User: The target is the bacteriophage Gp15 protein: MFKLNDPLDDRVMINGEEHPIYMAFDNVMNALEAFEDKELSEADRLYVFLGTMLHDYGGDLLDTLDFETQVDIGKQIIEQINSEPIENQPVDLNGDPMPQPKRDGPQLVSFLLDAKYIYAAFMQAYGIDLIEQQGSLHWAKFSALINALPDNTLMRQIIDIRKTNLNEIKDKDEKKRIRKLQQQFSLDNKADSEEEGGDTYG

The starting nanobody, numbered sequentially like the target, is: QVQLVESGGGLVQSGDSLRLSCTASGRTPSFNSMGWYRQAPGKRRELVADIGLFGDVNYADSVKGRFTISRDNTKDTVYLQMNSLKPEDTAVYYCNAVGLLFNWGYWGKGTQVTVSS

Modelled complex:
Amino acid sequence: MFKLNDPLDDRVMINGEEHPIYMAFDNVMNALEAFEDKELSEADRLYVFLGTMLHDYGGDLLDTLDFETQVDIGKQIIEQINSEPIENQPVDLNGDPMPQPKRDGPQLVSFLLDAKYIYAAFMQAYGIDLIEQQGSLHWAKFSALINALPDNTLMRQIIDIRKTNLNEIKDKDEKKRIRKLQQQFSLDNKADSEEEGGDTYG
Amino acid sequence: QVQLVESGGGLVQSGDSLRLSCTASGRTPSFNSMGWYRQAPGKRRELVADIGLFGDVNYADSVKGRFTISRDNTKDTVYLQMNSLKPEDTAVYYCNAVGLLFNWGYWGKGTQVTVSS
Repeated sequence: MFKLNDPLDDRVMINGEEHPIYMAFDNVMNALEAFEDKELSEADRLYVFLGTMLHDYGGDLLDTLDFETQVDIGKQIIEQINSEPIENQPVDLNGDPMPQPKRDGPQLVSFLLDAKYIYAAFMQAYGIDLIEQQGSLHWAKFSALINALPDNTLMRQIIDIRKTNLNEIKDKDEKKRIRKLQQQFSLDNKADSEEEGGDTYG
Repeated sequence: QVQLVESGGGLVQSGDSLRLSCTASGRTPSFNSMGWYRQAPGKRRELVADIGLFGDVNYADSVKGRFTISRDNTKDTVYLQMNSLKPEDTAVYYCNAVGLLFNWGYWGKGTQVTVSS
């Protein structure tokens, strides 16, 4: 949990010893790219992720660790990257996790496709130049600031468009307008065809 | 948006086996976990099994030793092998995936499994 009176997470436990992890937002983004590489095995994705988060590019530490230990480190780091625990499910009377309500919400933010909107929003709202903050702005702060973007930033407006439930809009003209905006800013079907065009539609 | 599509359900006899599959389609982000929940009539939806980003598995006590979850990341697909089925396994089985960032949950529409005695 993100608390103002606690230091931000920047450690993991490896065999009883604390090791630093590099939680600057850009390093986290670089590390997460390993999981998008469909050509890598799961073990190779984990290895690349850990190397990036630990700055262990030569493998001096990682090559001494068995796979189970590497998995444990990966879990610790992923938990720290997420601002809330994965256990967002309550448990039943027997201690088993309760099912989450059905959730059909789309992905709302893509750091790749929305990069320019995120950059502009941080400059507009906070006076923060994200390129200059590489290597320093902690992921937890970055995430909190995205979530707090004011309504007058384009990035916030795009997020709100993406999460709007069209079935709750009674005005037919407004519903049509929002549907067109959702298509314009979609991360899904038309964004997939845009691998050729990159940033053109979303 | 991400769509989770389940298949492999059906009507079987006690002691039989079934294999469920769930494939993610659309622009799929990396998932922190994928798994299976089930809901019998009049009961809460309960966890059956999940598999995490790094291949770690978790099973409900009621299915340990009988069910096996596995994942094929090259096809964005998770499987549930259900052996030694019992009538109490009768339920709608739902695929679930939890997003890597921002902790969003994705659910399939479910597939019916019915086990007769």

Expert: All structures and outcomes here are computational predictions of the binding interface, not measurements.

User: What happens on swapping the binder's proline 29 to glutamine and glycine 105 to tyrosine?

Expert: Predicted binding is about the same, so the starting design remains the reference. Both positions, in CDR1 and CDR3, only graze the target before and after. The binder shifts, gaining hydrogen bonds to target Asn82 and Glu84 but losing one to Phe35.

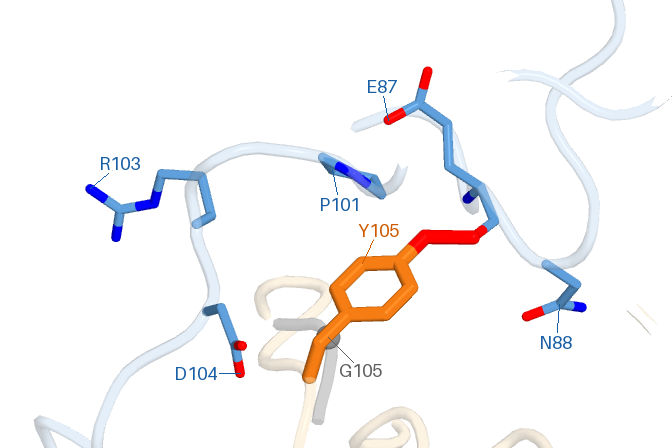
Glycine 105 to tyrosine, with the old residue gray, the new orange, and target residues including Asn88 and Arg103 blue. Dashes in these pictures mark polar contacts in a single prediction; a bond that most other predictions lack is treated as absent in the text.

User: And tryptophan 104 to arginine?

Expert: The prediction hardly moves. This CDR3 position trades packing against target Gln107 and Leu108 for a hydrogen bond to Pro106's backbone and contact with Arg103, whose like charge may offset any gain.

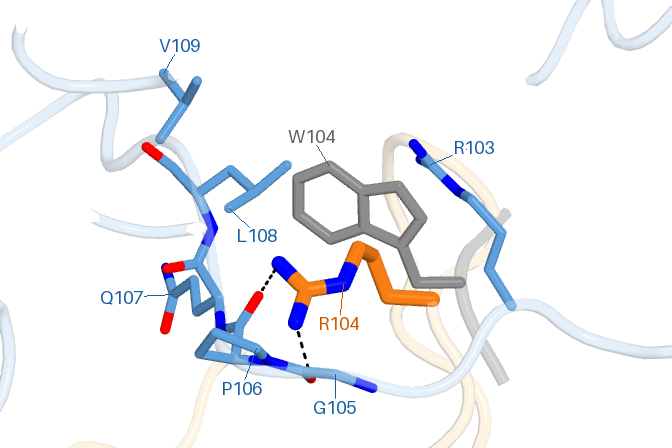
Tryptophan 104 to arginine, near target Arg103, Pro106, Gln107 and Leu108.

User: What about proline 29 to isoleucine with leucine 101 to isoleucine?

Expert: The pair comes out ahead in the prediction and becomes the reference. Ile29 rests against target Gln107, which proline only brushes. In CDR3, Ile101 keeps leucine's hydrophobic partners, target Leu32, Phe111 and Trp139. Binder Tyr106 also gains a hydrogen bond to Gln107's backbone. A closer fit there may help, though neither swap is tested alone.

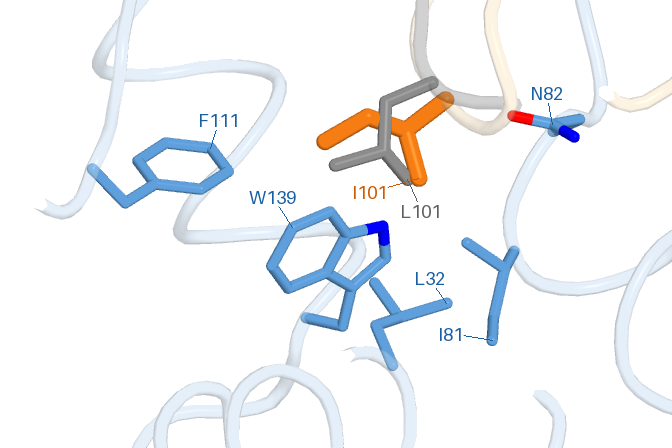
Leucine 101 to isoleucine, beside target Leu32, Phe111 and Trp139.

User: Valine 98 to proline?

Expert: It underperforms badly in silico. Val98, in CDR3, has no stable target contact, yet the variant cannot be placed reliably. Proline restricts the backbone and removes a hydrogen-bond donor, which may distort the loop's base.

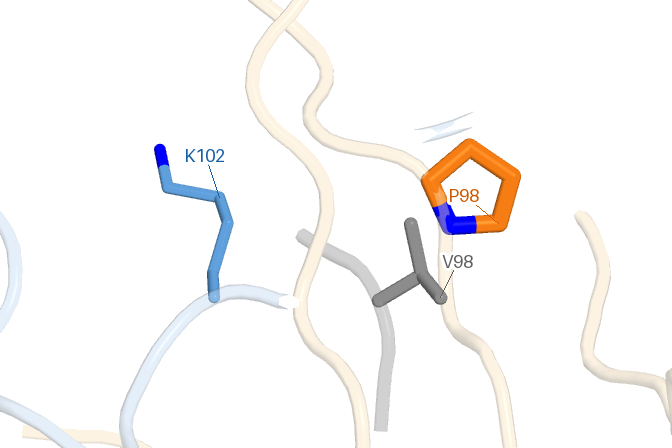
Valine 98 to proline, with target Lys102.

User: Asparagine 32 to aspartate and phenylalanine 54 to leucine?

Expert: Predicted binding is far weaker. In the reference, CDR1's Asn32 skims target Ile78 and Asn82, while CDR2's Phe54 covers a helical patch including Phe35, Leu46, Lys75 and Ile78. No dependable pose emerges for the variant, and this trial cannot separate the swaps.

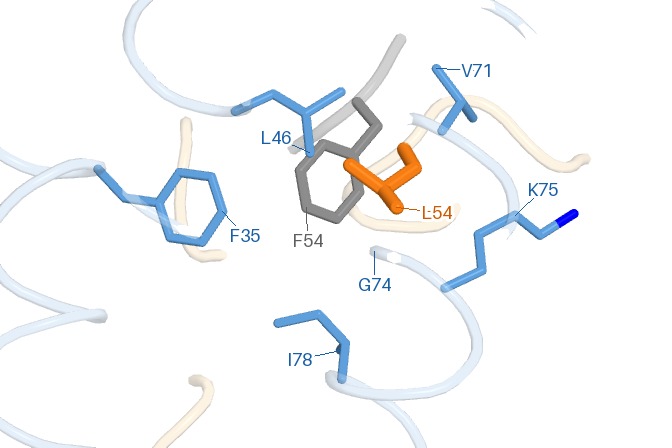
Phenylalanine 54 to leucine, with target Phe35, Leu46, Lys75 and Ile78.

User: How does asparagine 32 to serine fare?

Expert: It roughly ties in silico. Serine gives up asparagine's faint contacts and the pose moves, with binder Phe31 replacing Leu100 against target Leu32 and Phe35, perhaps an even exchange.

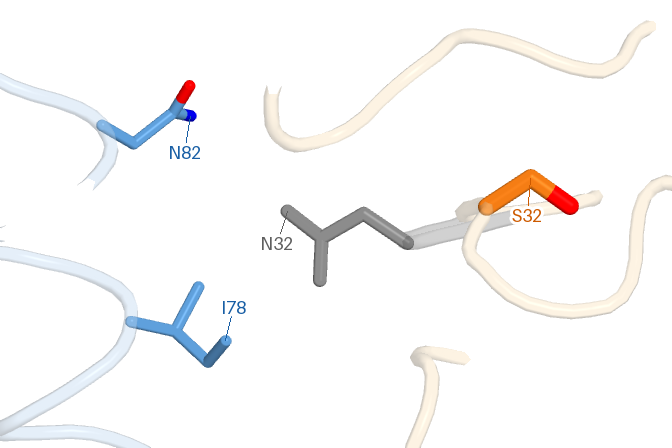
Asparagine 32 to serine, near target Ile78 and Asn82.

User: Aspartate 50 to threonine, with isoleucine 101 back to leucine?

Expert: Expected affinity is essentially unchanged, so the reference keeps Ile101. Neither residue at CDR2 position 50 engages the target steadily. Leu101 retains target Phe111 and Trp139 but loses Leu32.

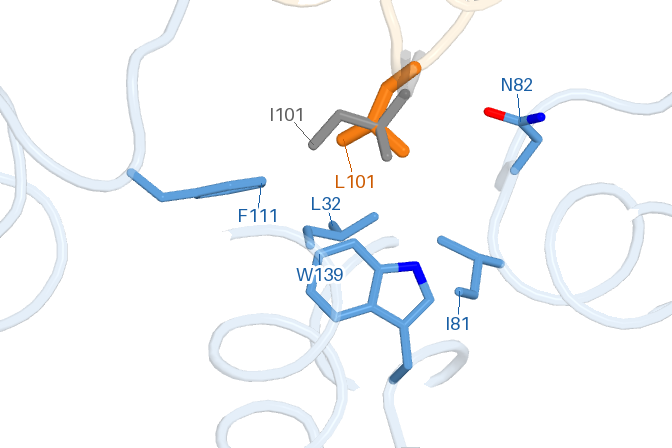
Isoleucine 101 to leucine, beside target Leu32, Phe111 and Trp139.

User: What about serine 30 to threonine, phenylalanine 54 to leucine and tryptophan 104 to asparagine?

Expert: The modelled interaction gets much stronger, making this the reference. In a shifted pose, Thr30 still lies against target Phe35 but hydrogen-bonds to Glu36 instead of Phe35's backbone. Leu54 covers less than phenylalanine, keeping target Gly74 and Lys75. Asn104 gives up target Leu108 and Val109, keeps Pro106 and Gln107, and hydrogen-bonds to the backbone of target Gly105. A small amide may suit that loop's available backbone, but the credit belongs to the swaps as a group.

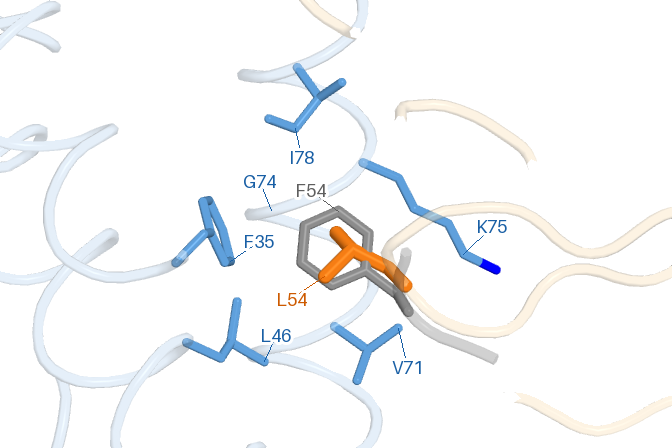
Phenylalanine 54 to leucine, with target Phe35, Gly74 and Lys75.

User: Glycine 52 to alanine?

Expert: This swap is expected to enhance affinity and joins the reference. Neither residue makes lasting target contact, but nearby binder Asp56 gains a salt bridge to target Lys75. Alanine, being less flexible, may steady CDR2.

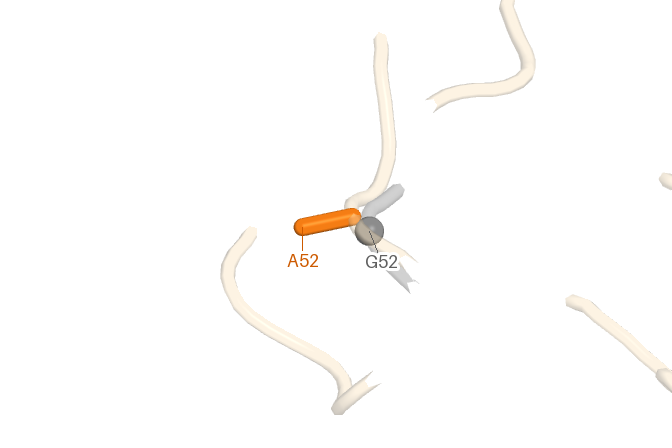
Glycine 52 to alanine, with no target residue close enough to draw.

User: Asparagine 32 to tyrosine?

Expert: It comes out far behind in the prediction. Tyrosine brushes target Gln107 instead of Ile78 and Asn82. The binder moves, possibly to accommodate the ring, and its Thr30, Asn73 and Asn104 lose hydrogen bonds to target Glu36, Arg45 and Gly105, respectively.

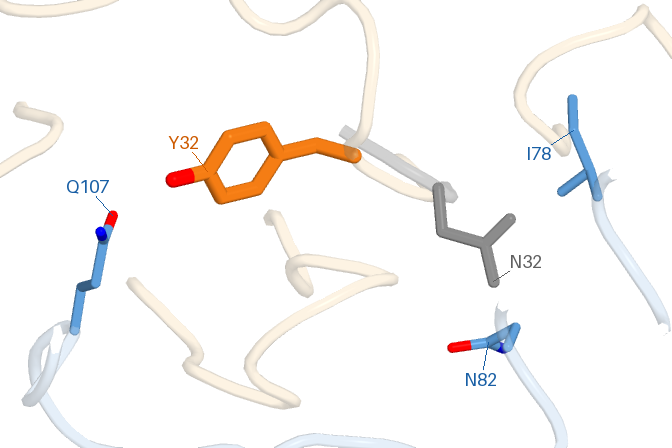
Asparagine 32 to tyrosine, with target Ile78, Asn82 and Gln107.

User: Serine 33 to arginine?

Expert: The modelled interaction holds about level. Binder Thr28 loses its packing against target Glu36, but neither residue at CDR1 position 33 touches the target consistently, which may explain the tolerance.

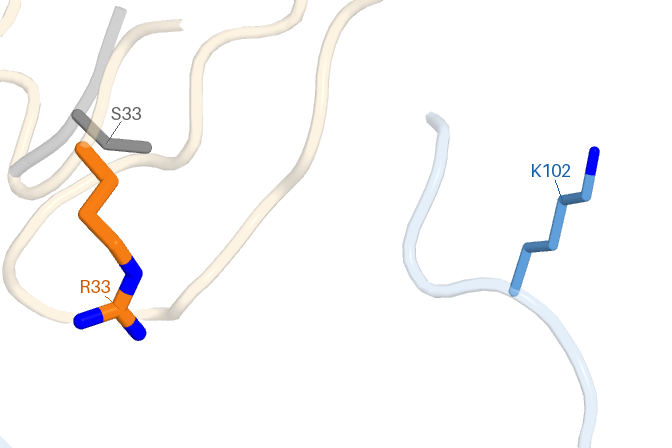
Serine 33 to arginine, with target Lys102.

User: Threonine 28 to glycine, leucine 54 to phenylalanine and tyrosine 106 to aspartate?

Expert: Together they are expected to reduce affinity sharply. Gly28 loses threonine's contact with target Glu36, and Asp106 loses tyrosine's hydrogen bond to Gln107's backbone. The pose shifts, and binder Thr30 and Asn104 lose hydrogen bonds too. Phe54 adds contact with target Phe35, but wider coverage does not rescue the combination.

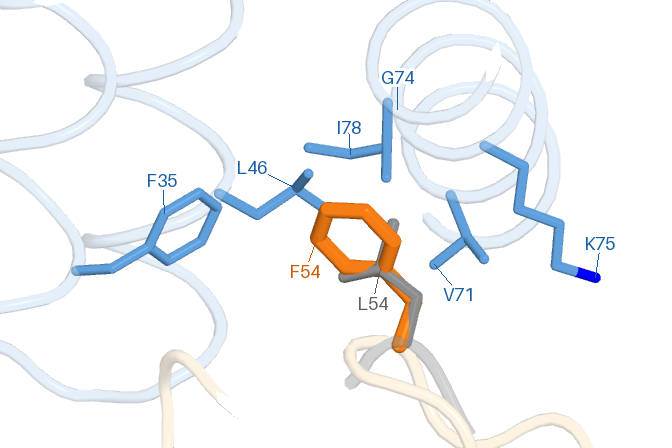
Leucine 54 to phenylalanine, among target Phe35, Leu46, Lys75 and Ile78.

User: How about glycine 99 to threonine and glycine 105 to asparagine?

Expert: Predicted binding stays similar, and the reference stands. In CDR3, position 99 still has no steady partner. Asn105 keeps glycine's backbone hydrogen bond with target Arg103 and loses the one with target Gly105, while new packing against Lys102 may compensate.

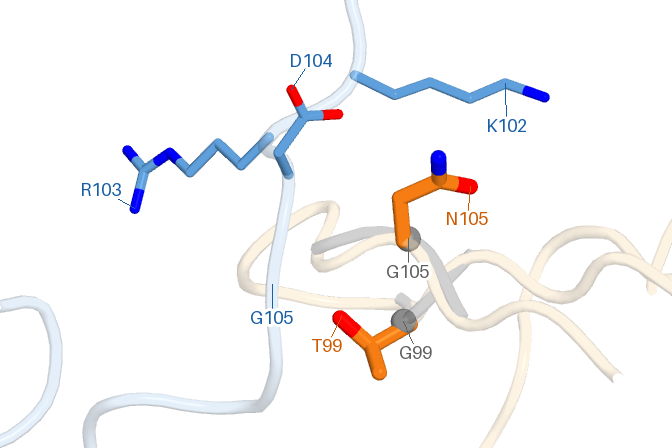
Glycine 99 to threonine and glycine 105 to asparagine, near target Lys102, Arg103 and Gly105.

User: Threonine 30 to valine, leucine 53 to isoleucine and aspartate 56 to tyrosine?

Expert: The modelled interaction gets much weaker, with no trustworthy pose. Valine lacks the hydroxyl that Thr30 offers target Glu36, isoleucine reshapes the CDR2 side chain touching Phe35, and tyrosine cannot form Asp56's salt bridge with Lys75. Any of these could contribute.

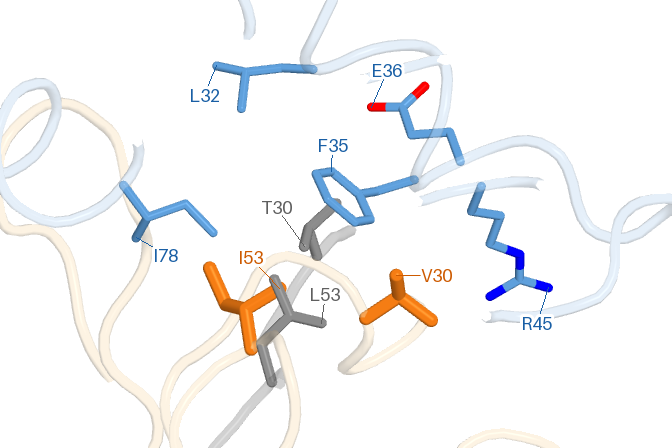
Threonine 30 to valine and leucine 53 to isoleucine, near target Phe35 and Glu36.

User: Isoleucine 101 to threonine, asparagine 104 to threonine and glycine 105 to valine?

Expert: This trial underperforms by a wide margin in silico. The more polar Thr101 loses target Leu32. Thr104 and Val105 touch target Gln107 and Arg103, respectively, but lose their predecessors' hydrogen bonds to that loop's backbone, as does binder Tyr106 in the shifted pose. Adjacent branched side chains may hinder pairing between the loops, though no swap is isolated.

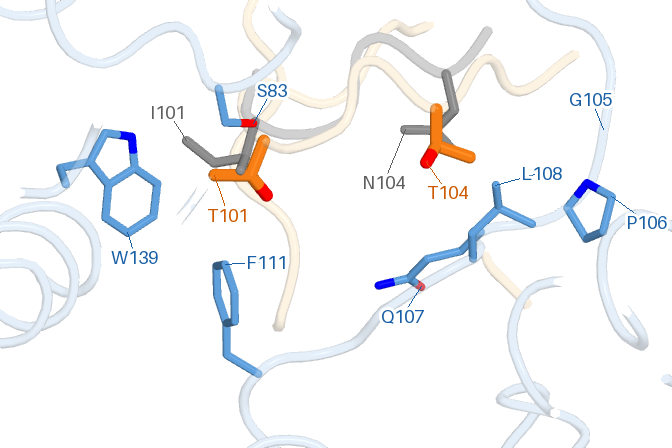
Isoleucine 101 to threonine and asparagine 104 to threonine, with target Gly105, Gln107, Phe111 and Trp139.

User: Asparagine 32 to lysine and asparagine 103 to glycine?

Expert: Predicted binding is weaker. Lys32 stays marginal, only skimming target Asn82, while Gly103 in CDR3 loses asparagine's packing against target Pro101 and Lys102. That loss may matter, and a new salt bridge from binder Arg71 to target Glu42 does not rescue the pair.

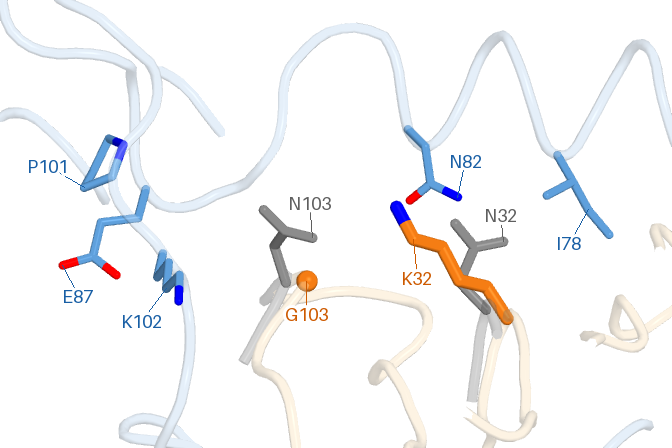
Asparagine 32 to lysine and asparagine 103 to glycine, with target Asn82, Pro101 and Lys102.

User: Arginine 27 to asparagine and leucine 53 to valine?

Expert: The variant falls far behind in the prediction. In the reference, CDR1's Arg27 lies against target Leu187, and Leu53 against Phe35. Shorter side chains might not reach, but the variant's placement is too uncertain to tell.

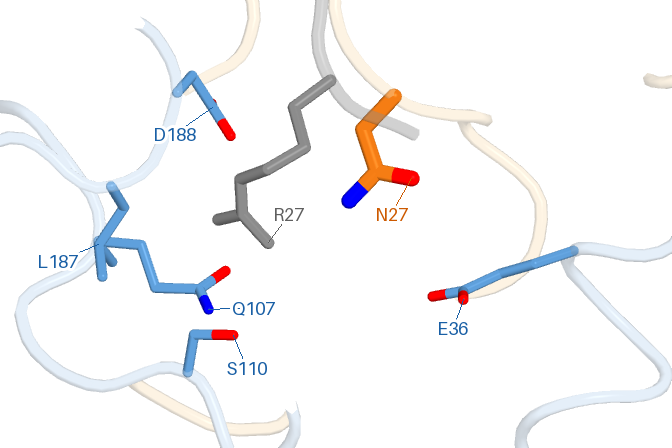
Arginine 27 to asparagine, laid onto the reference's pose, near target Leu187 and Asp188.

User: Which design is best overall?

Expert: The reference carrying Ile29, Thr30, Ala52, Leu54, Ile101 and Asn104, which far outperforms the start in silico: QVQLVESGGGLVQSGDSLRLSCTASGRTITFNSMGWYRQAPGKRRELVADIALLGDVNYADSVKGRFTISRDNTKDTVYLQMNSLKPEDTAVYYCNAVGLIFNNGYWGKGTQVTVSS

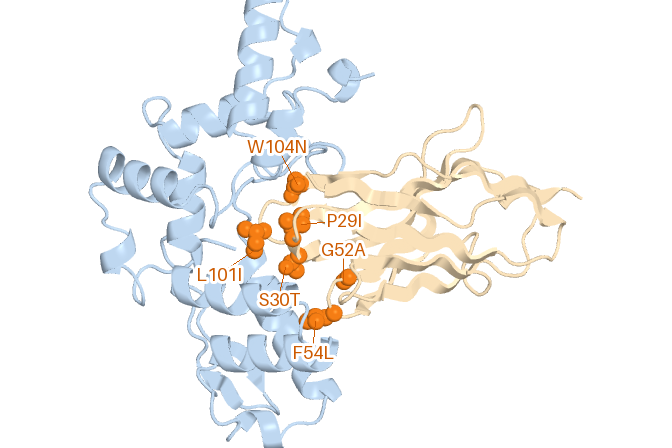
The final complex, with the target pale blue, the binder pale orange and side chains that differ from the start as orange spheres.

User: What does this target want from a binder?

Expert: The predictions favor hydrophobic side chains against its helices: Leu53 on target Phe35, Leu54 on Leu46 and Ile78, and isoleucine or leucine at 101 against Trp139 and the loop residue Phe111, which binder Phe102 also touches. Around these, they favor polar partners: Thr30's hydroxyl for target Glu36, Asp56's negative charge for Lys75, and framework Asn73's amide for Glu42.

Along the target loop from Pro101 to Gln107, they favor packing by binder Asn103 and hydrogen bonds to the target backbone from binder Asn104, Gly105 and Tyr106. Alanine is preferred to glycine at binder position 52, and asparagine or serine suits 32.

They argue against proline at 98 and tyrosine at 32. Less certainly, because those swaps come in groups, they also discourage shortening binder Arg27, Leu53 or Asn103, and stripping away the polar contacts to target Glu36, Lys75 and the loop backbone.